The target is a STAS/SEC14 domain-containing protein from Flammeovirga.

Target sequence: MLLDIKSDIHEISYDTDKSLMINRWLDHHVITFNNERYKNEVISWVKAFHEFSPKLCLSDLSNFQYKLSEEIQEWSATYSRKNLGKLHLQKYAVVVSQDFMTHIAIENILDEYNVSYEYQYFLTIDDAMFWLLNN

Starting nanobody binder, numbered sequentially along the chain: QVQLVESGGGLVQAGGSLRLSCTASGRDVDKYTMAWFRQAPGKEREFLATVLSPNDLPYYMDSVKGRFTISRDKGKNTVYLQMDSLKPEDTAVYYCTAVERRGSLRFYWGQGTQVTVSS

Predicted starting complex, target first:
């Protein structure tokens, strides 16, 4: 069963059968994309972890082209660390973006919580899905 | 403190190749993310390539995909940038950086190595 949380810049889905949460940034012509909208999507992402408690996660950043300041990226990492709590993850796949600082911020977050799960970067969603769904 | 030593720059004809290297030394350098940047005259420093941890995935900006290849020797704390099919537009000072991943994302920079591509 699939459960969705959608906006015009980001969507989160959860597949209950696979215990898989996917969040995807959308590359649409967004007229009002700004720091406040970005922060709201990060808040939604944290809430989704609490609601779904996924064993598997995929973040698709391949269409993420908004350039965040260092301050906003630090806010994202700090907010996520403070508010995620205990995770039940086994694997986390990241499909890469074009923004180097975004990857470093994600690594900062994921390294803090990787006691019981592993994470990897992928160029394509197909490779990420194959890794997530196969031992 | 982390120290970075770049080498391999120089003068080359268009269509030619160069291989840059950057060796990191200091405390816990194997836990830093290393990357290549460049700065052409009158322009801002721009990101080129990195090796993303933990699975050492090479990652490039679009402008250099297919021409540049990054690799890492973990045993030597060294990253390499193989630059093929060089163009005059690639003329710049090439900088190695090491990024501390914990806390406030601190960057350590090398002194840079000049690459000049003649037509």
């Amino acid at each position: 069963m699939l459960l969705d949380i959608k906006s015009d810049i980001h969507e989160i889905s959860y597949d209950t059968d696979k215990s898989l949460m996917i969040n995807r940034w959308l590359d649409h012509h967004v007229i009002t994309f700004n720091n406040e909208r970005y922060k709201n999507e990060v808040i939604s992402w944290v809430k989704a972890f609490h609601e779904f408690s996924p064993k598997l996660c995929l973040s698709d950043l391949s269409n993420f082209q908004y350039k965040l300041s260092e301050e906003i990226q630090e806010w994202s990492a700090t907010y996520s660390r403070k508010n995620l709590g205990k995770l039940h993850l086994q694997k986390y796949a990241v499909v890469v973006s074009q923004d180097f600082m975004t990857h470093i911020a994600i690594e900062n977050i994921l390294d803090e919580y990787n006691v019981s799960y592993e994470y990897q970067y992928f160029l394509t969603i197909d490779d990420a899905m194959f890794w997530l769904l196969n031992n | 403190q982390v120290q970075l030593v770049e080498s391999g720059g120089g003068l080359v004809q268009a269509g030619g190749s160069l291989r840059l290297s950057c060796t990191a030394s200091g405390r816990d350098v194997d836990k830093y993310t290393m990357a290549w940047f460049r700065q052409a005259p009158g322009k801002e420093r721009e990101f080129l390539a990195t090796v993303l941890s933990p699975n050492d995935l090479p990652y490039y900006m679009d402008s250099v995909k297919g021409r540049f290849t990054i690799s890492r020797d973990k045993g030597k704390n060294t990253v390499y940038l193989q630059m093929d099919s060089l163009k005059p537009e690639d003329t710049a000072v090439y900088y190695c950086t090491a990024v501390e991943r914990r806390g406030s994302l601190r960057f350590y920079w090398g002194q840079g190595t000049q690459v000049t591509v003649s037509s």

All structures and binding effects described here are computed, not measured.

What is the expected effect on binding of the binder replacements Leu52→Val, Ser53→Tyr, Tyr59→Thr and Gly103→His?

Prediction: Little effect is expected, so the starting design stays. In CDR2, Val52 still packs against target His103 and Tyr121, and position 53 remains peripheral. Thr59 loses tyrosine's hydrogen bonds to the target backbone at Ser97 and Gln98, while His103 in the binder's CDR3 loses glycine's backbone bond to target Asn108. New packing by binder Leu57 and Leu105 may compensate.

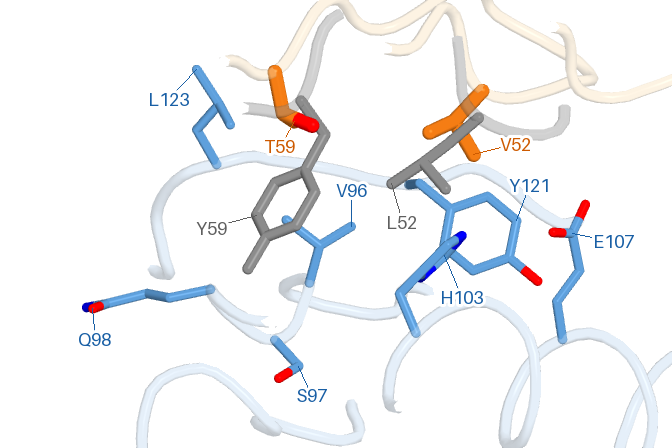
Tyr59→Thr and Leu52→Val, with old side chains gray, new ones orange, and target residues including Ser97, His103 and Tyr121 blue. Here and below, any dashes link polar atoms that lie close in one sampled model; the text follows the consensus of the predictions, so the two can differ.

Should the mutant with Asn55→Ser and Leu57→Tyr be considered a downgrade from the best design so far?

Prediction: Yes, a large predicted downgrade. Asn55 had hydrogen-bonded to the backbone of target Tyr121, and Leu57 lay along the same strand from Tyr121 to Leu123. The mutant cannot be placed reliably, so neither replacement can be singled out.

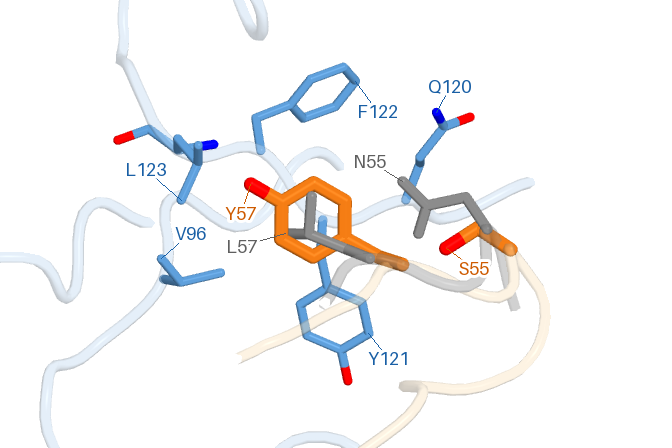
Leu57→Tyr and Asn55→Ser beside target Gln120 through Leu123.

Do Leu52→Asn and Ser104→Pro damage the interface?

Prediction: Yes, modelled binding suffers. Leu52 had rested against target His103 and Tyr121, whereas Ser104 only grazed target Glu74. No dependable complex emerges, though a polar amide may suit those rings poorly, and proline may constrain CDR3.

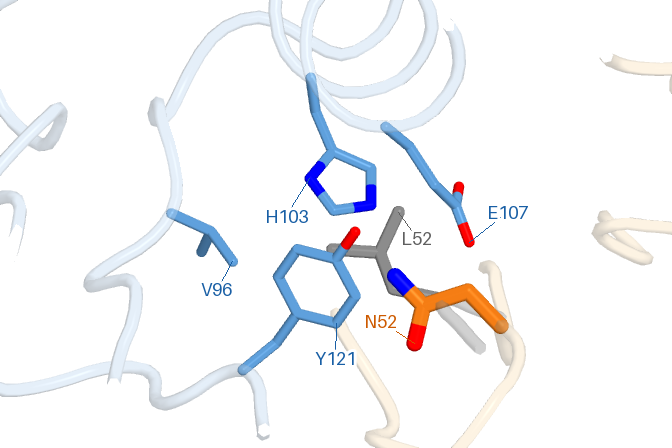
Leu52→Asn near target His103 and Tyr121.

How does binding shift, if at all, with Asn55→Trp and Val99→Met?

Prediction: Computed binding shifts sharply downward. Asn55 had met the target strand at Gln120 and Tyr121, and Val99 in CDR3 sat against the hydrophobic target residues Phe100 and Ile104. Both replacements add bulk, so crowding is plausible, but there is no trustworthy structure to confirm it.

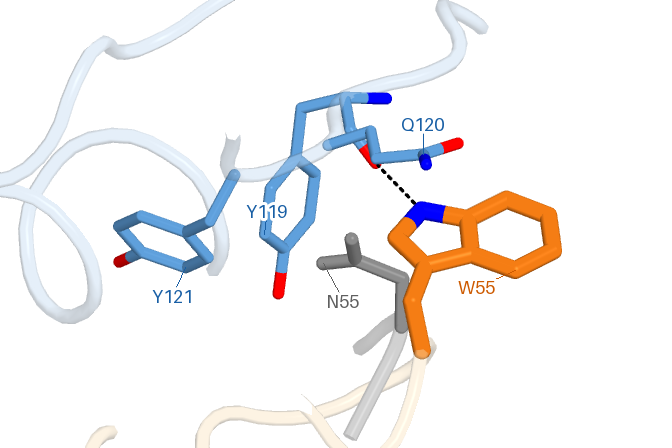
Asn55→Trp beside target Tyr119, Gln120 and Tyr121.

What should Asn55→Thr with Tyr59→Ser do to binding?

Prediction: They are expected to leave it about the same, and are not kept. Thr55 retains packing against target Gln120 without the bond to Tyr121, and Ser59 gives up tyrosine's hold on the target loop from Val96 to Gln98. Binder Arg101 and Leu105 gain packing while other positions lose some, so the contacts do not clearly explain the tolerance.

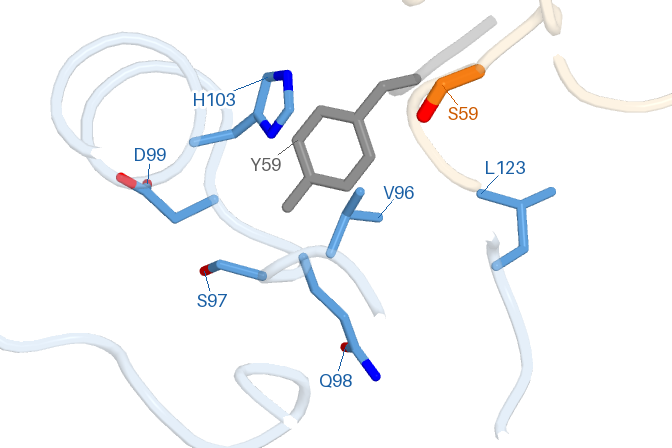
Tyr59→Ser near target Val96, Ser97 and Gln98.

Is the mutant with Ser53→Ile and Tyr59→Leu a step down from the best design so far?

Prediction: No, it is a predicted upgrade, and both replacements carry forward. Ile53, like serine, only skims target Glu107, Tyr119 and Tyr121, and Leu59 loses tyrosine's hydrogen bonds and close packing. These local contacts do not explain the gain. It may arise in CDR3, where Arg102 now packs against target Glu112 and Leu105 against target Asn108.

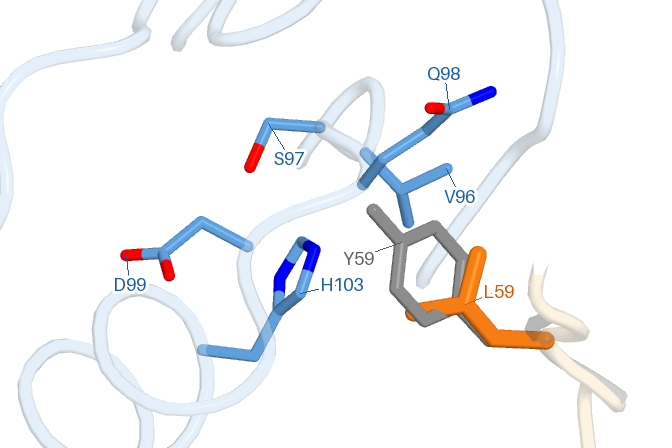
Tyr59→Leu near target Val96, Ser97 and His103.

Does combining Asn55→Thr with Leu59→Tyr harm the interface?

Prediction: Yes, predicted binding suffers greatly. Tyr59 bonds to the target backbone from Ser97 to Asp99, but Thr55 lacks asparagine's bond to target Tyr121. CDR3 also loses Arg102's packing on target Glu112 and Gly103's bond to target Asn108. These losses may outweigh what tyrosine restores.

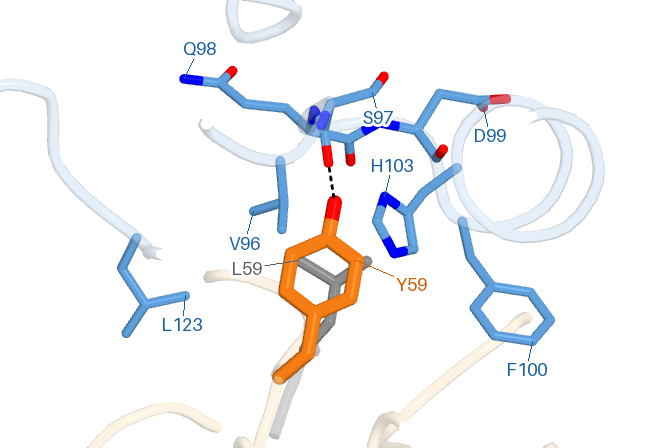
Leu59→Tyr beside target Val96 through Phe100.

Which way, if any, does binding move with Asn55→Thr and Ser104→Arg?

Prediction: Modelled binding moves downward. Arg104 forms a salt bridge with target Glu74, which serine hardly reached. Thr55, however, packs against target Gln120 and Tyr121 without the backbone bond, and binder Arg102 and Phe107 lose packing on target Glu112 and Phe100, respectively. The new charge pair apparently cannot offset this.

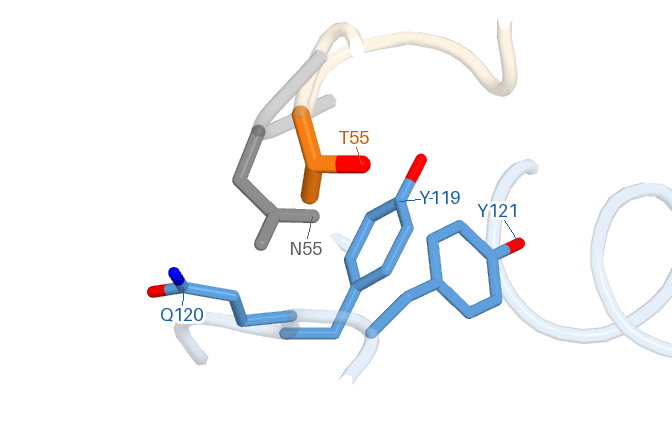
Asn55→Thr beside target Gln120 and Tyr121.

What effect on binding is expected from Leu59→Gly and Arg101→Lys?

Prediction: They are expected to diminish it greatly. Leu59 made only light contact, but Arg101 engaged a target helix through Glu107, Asn108 and a salt bridge with Asp111. Lysine keeps the charge but lacks arginine's reach and broad hydrogen-bonding group, and glycine may loosen the backbone. Both explanations are tentative because the mutant's placement is uncertain.

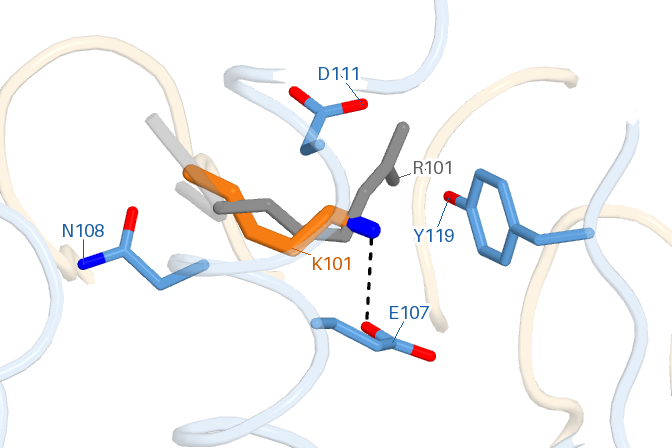
Arg101→Lys near target Glu107, Asn108 and Asp111.

Should Pro54→Phe with Val99→Met count as a downgrade?

Prediction: Yes, a severe one is predicted. Pro54 had leaned on target Tyr119, and Val99 on target Phe100 and Ile104. As with the earlier Met99 mutant, no convincing bound arrangement appears. Methionine may fit poorly there, although neither mutant isolates it.

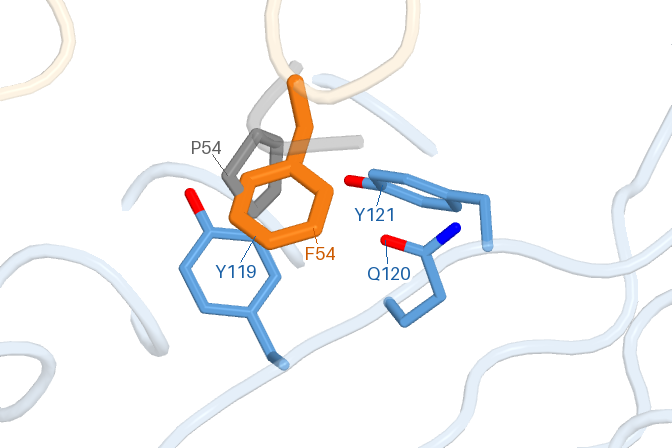
Pro54→Phe beside target Tyr119, Gln120 and Tyr121.

Is the interface damaged by Leu52→Asp and Asn55→Val?

Prediction: Yes, computed binding suffers badly. Asp52 abandons leucine's packing on target His103 and Tyr121 and sits near target Glu107, where like charges may repel. Val55 cannot hydrogen-bond through its side chain and makes no lasting contact. Binder Pro54 and Leu57 lose packing too, suggesting that CDR2 loosens from the target strand.

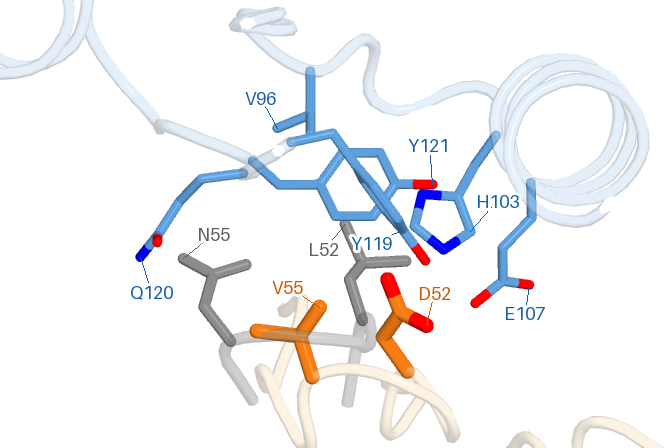
Leu52→Asp and Asn55→Val near target His103, Glu107 and Tyr121.

How does binding shift, if at all, with Pro54→Met, Leu57→Tyr, Arg101→Tyr and Phe107→Leu?

Prediction: It is predicted to fall steeply. Pro54 and Leu57 had packed along the target strand, Phe107 covered target Phe100 and Met101, and Arg101 made a salt bridge to target Asp111 that neutral tyrosine cannot supply. Without a reliable model of the complex, their contributions cannot be separated.

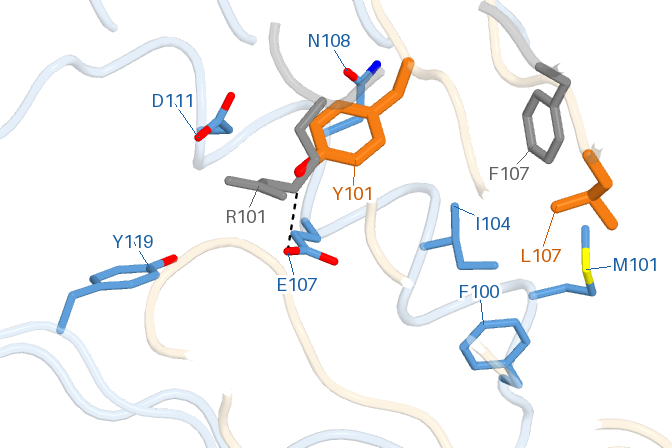
Arg101→Tyr and Phe107→Leu near target Phe100, Met101 and Asp111.

What is the expected effect of Leu59→Arg, Arg102→Phe, Gly103→Ser and Ser104→Glu?

Prediction: Binding is expected to diminish. Arg59 gains packing on target Val96 and Leu123 and a bond to the Ser97 backbone. In CDR3, however, Phe102 only brushes target Glu112, Ser103 loses glycine's backbone bonds to target Asn108 and Glu112, and Glu104 finds no stable partner. Making this loop more negative probably suits the acidic surface opposite it poorly.

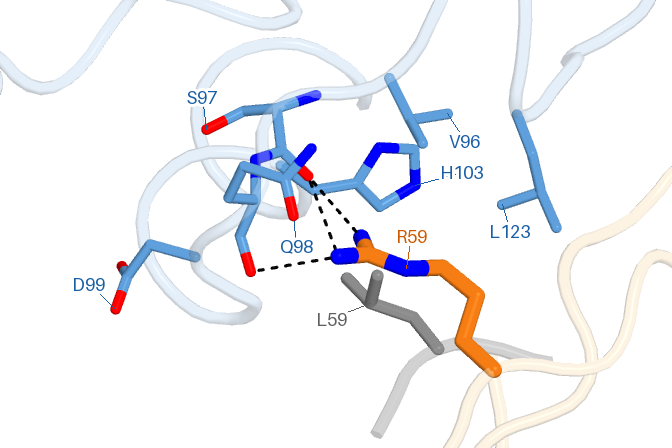
Leu59→Arg near target Val96, Ser97 and Leu123.

Is the mutant with Asn55→Leu and Arg102→Lys a downgrade from the best design so far?

Prediction: Yes, a large computed downgrade. Leu55 still packs against target Gln120, but its hydrocarbon side chain cannot bond to the Tyr121 backbone. Lys102 trades arginine's packing on target Glu112 for a faint contact with Asn108, and binder Leu57 loses target Phe122. Either replacement could be responsible.

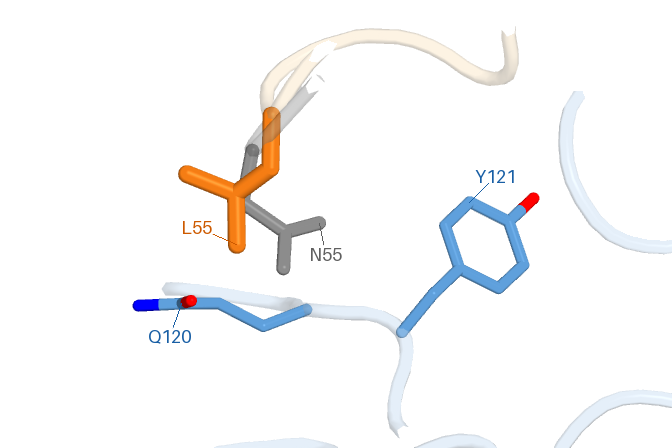
Asn55→Leu beside target Gln120 and Tyr121.

Do Leu59→Glu and Arg101→Trp hurt the interface?

Prediction: Yes, modelled binding suffers heavily. Glu59 gains a hydrogen bond to target His103. Trp101 packs against target Ile104, Ala105 and Asn108 but forfeits the Asp111 salt bridge, and binder Arg102, Gly103 and Leu105 all lose contacts. Aromatic bulk seems a poor substitute for arginine on this acidic helix.

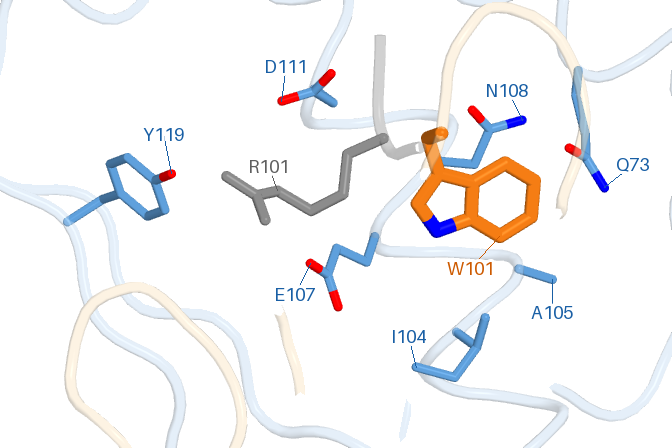
Arg101→Trp near target Ile104, Asn108 and Asp111.

How does binding respond, if at all, to Leu57→Ala and Arg102→Gly?

Prediction: Predicted binding drops sharply. The short Ala57 still reaches target Tyr121 but no longer Phe122 or Leu123. Gly102 exchanges packing on target Glu112 for a backbone bond to target Asn108, against which binder Leu105 stops packing. Weakening both loops together may explain the drop.

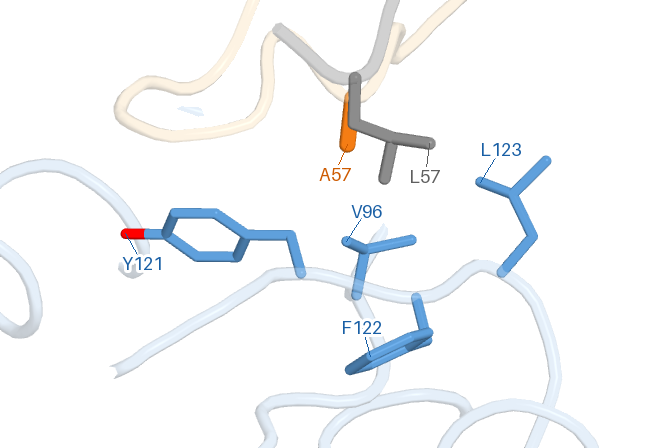
Leu57→Ala beside target Tyr121, Phe122 and Leu123.

What should Leu57→Ala, Leu59→Tyr, Val99→Ile and Ser104→Arg do to binding?

Prediction: They are expected to enhance it, and this becomes the best design so far. Tyr59 bonds to the target backbone at Ser97, Gln98 and Phe100 and packs against Phe100, His103 and Leu123. Ile99 keeps valine's partners, target Phe100 and Ile104, with a slightly larger branched side chain, and Arg104 forms a salt bridge with target Glu70.

Ala57 loses steady contact, but binder Leu52 picks up target Val96 and Leu123. Binder Pro54 moves from target Tyr119 to Gln120, Asn55 loses its bond to target Tyr121, and Ala35 leaves target Phe100. Ala57, Tyr59 and Arg104 each appeared in losing mutants, so the gain may depend on their combination or on Ile99, which is not tested alone.

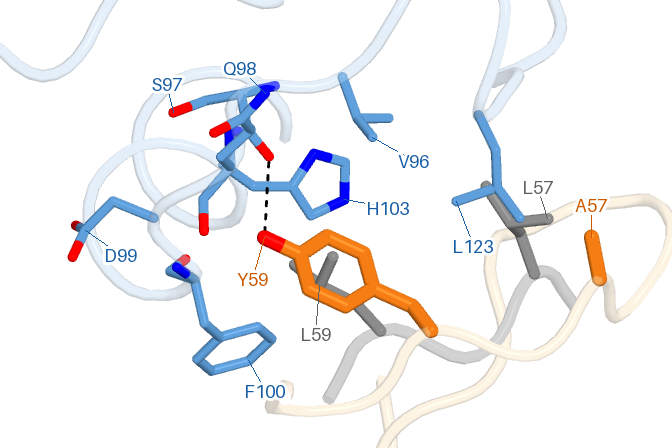
Leu59→Tyr and Leu57→Ala near target Ser97, Gln98, Phe100 and Leu123.

Should the mutant with Arg101→Thr, Gly103→Asn, Arg104→Ser and Leu105→Asn be considered a downgrade?

Prediction: Yes, a predicted downgrade, and it is not kept. Thr101 hydrogen-bonds to target Asp111, where arginine had salt bridges with both Glu107 and Asp111. Asn103 loses the backbone bonds to target Asn108 and Glu112, and Ser104 loses the bridge to target Glu70. Asn105 preserves leucine's packing and adds a bond to target Gln73, but neutral polar contacts seem unable to cover the losses.

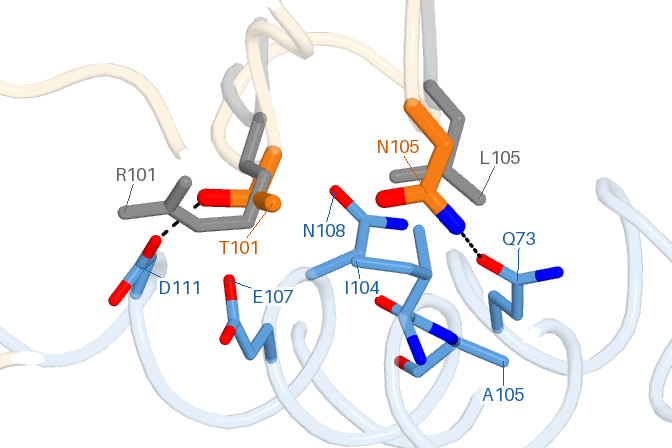
Arg101→Thr and Leu105→Asn near target Gln73, Glu107 and Asp111.

The best design overall carries Ser53→Ile, Leu57→Ala, Val99→Ile and Ser104→Arg, with position 59 back at its original tyrosine. It is predicted to bind far better than the start, with moderate confidence in the modelled interface.

Final sequence: QVQLVESGGGLVQAGGSLRLSCTASGRDVDKYTMAWFRQAPGKEREFLATVLIPNDAPYYMDSVKGRFTISRDKGKNTVYLQMDSLKPEDTAVYYCTAIERRGRLRFYWGQGTQVTVSS

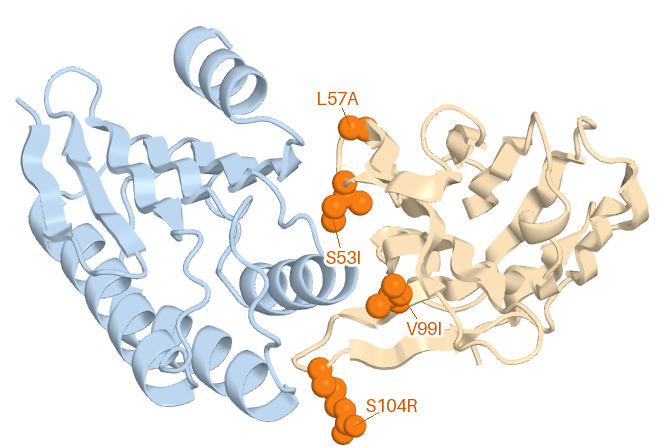
The whole final complex, with the target pale blue, the binder pale orange and side chains that differ from the start as orange spheres.

The predictions favor a binder that covers target Phe100, Met101 and Ile104 with mostly hydrophobic side chains: Phe37, Phe47, Thr50, Ile99, Leu105 and Phe107. Branched valine or isoleucine suits position 99. Against the target's acidic helices they favor a positive CDR3, with Arg101 pairing with target Glu107 and Asp111 and, in the final combination, Arg104 with target Glu70. Binder Thr33 adds a hydrogen bond to target Glu107, and Gly103 adds backbone bonds to target Asn108 and Glu112.

In CDR2 they favor a nonpolar residue at 52 against target His103 and Tyr121, with Ile53, Pro54 and Asn55 along the target strand. Positions 57 and 59 depend on context: alanine at 57 succeeds only in the final combination, and tyrosine at 59 bonds to the target loop but is not always needed.

The predictions argue against polar or acidic residues at 52, tyrosine at 57, methionine at 99, hydrophobic replacements for Asn55, and removing the CDR3 arginines, even for lysine. Each of these cautions is inferred from mutants with several replacements.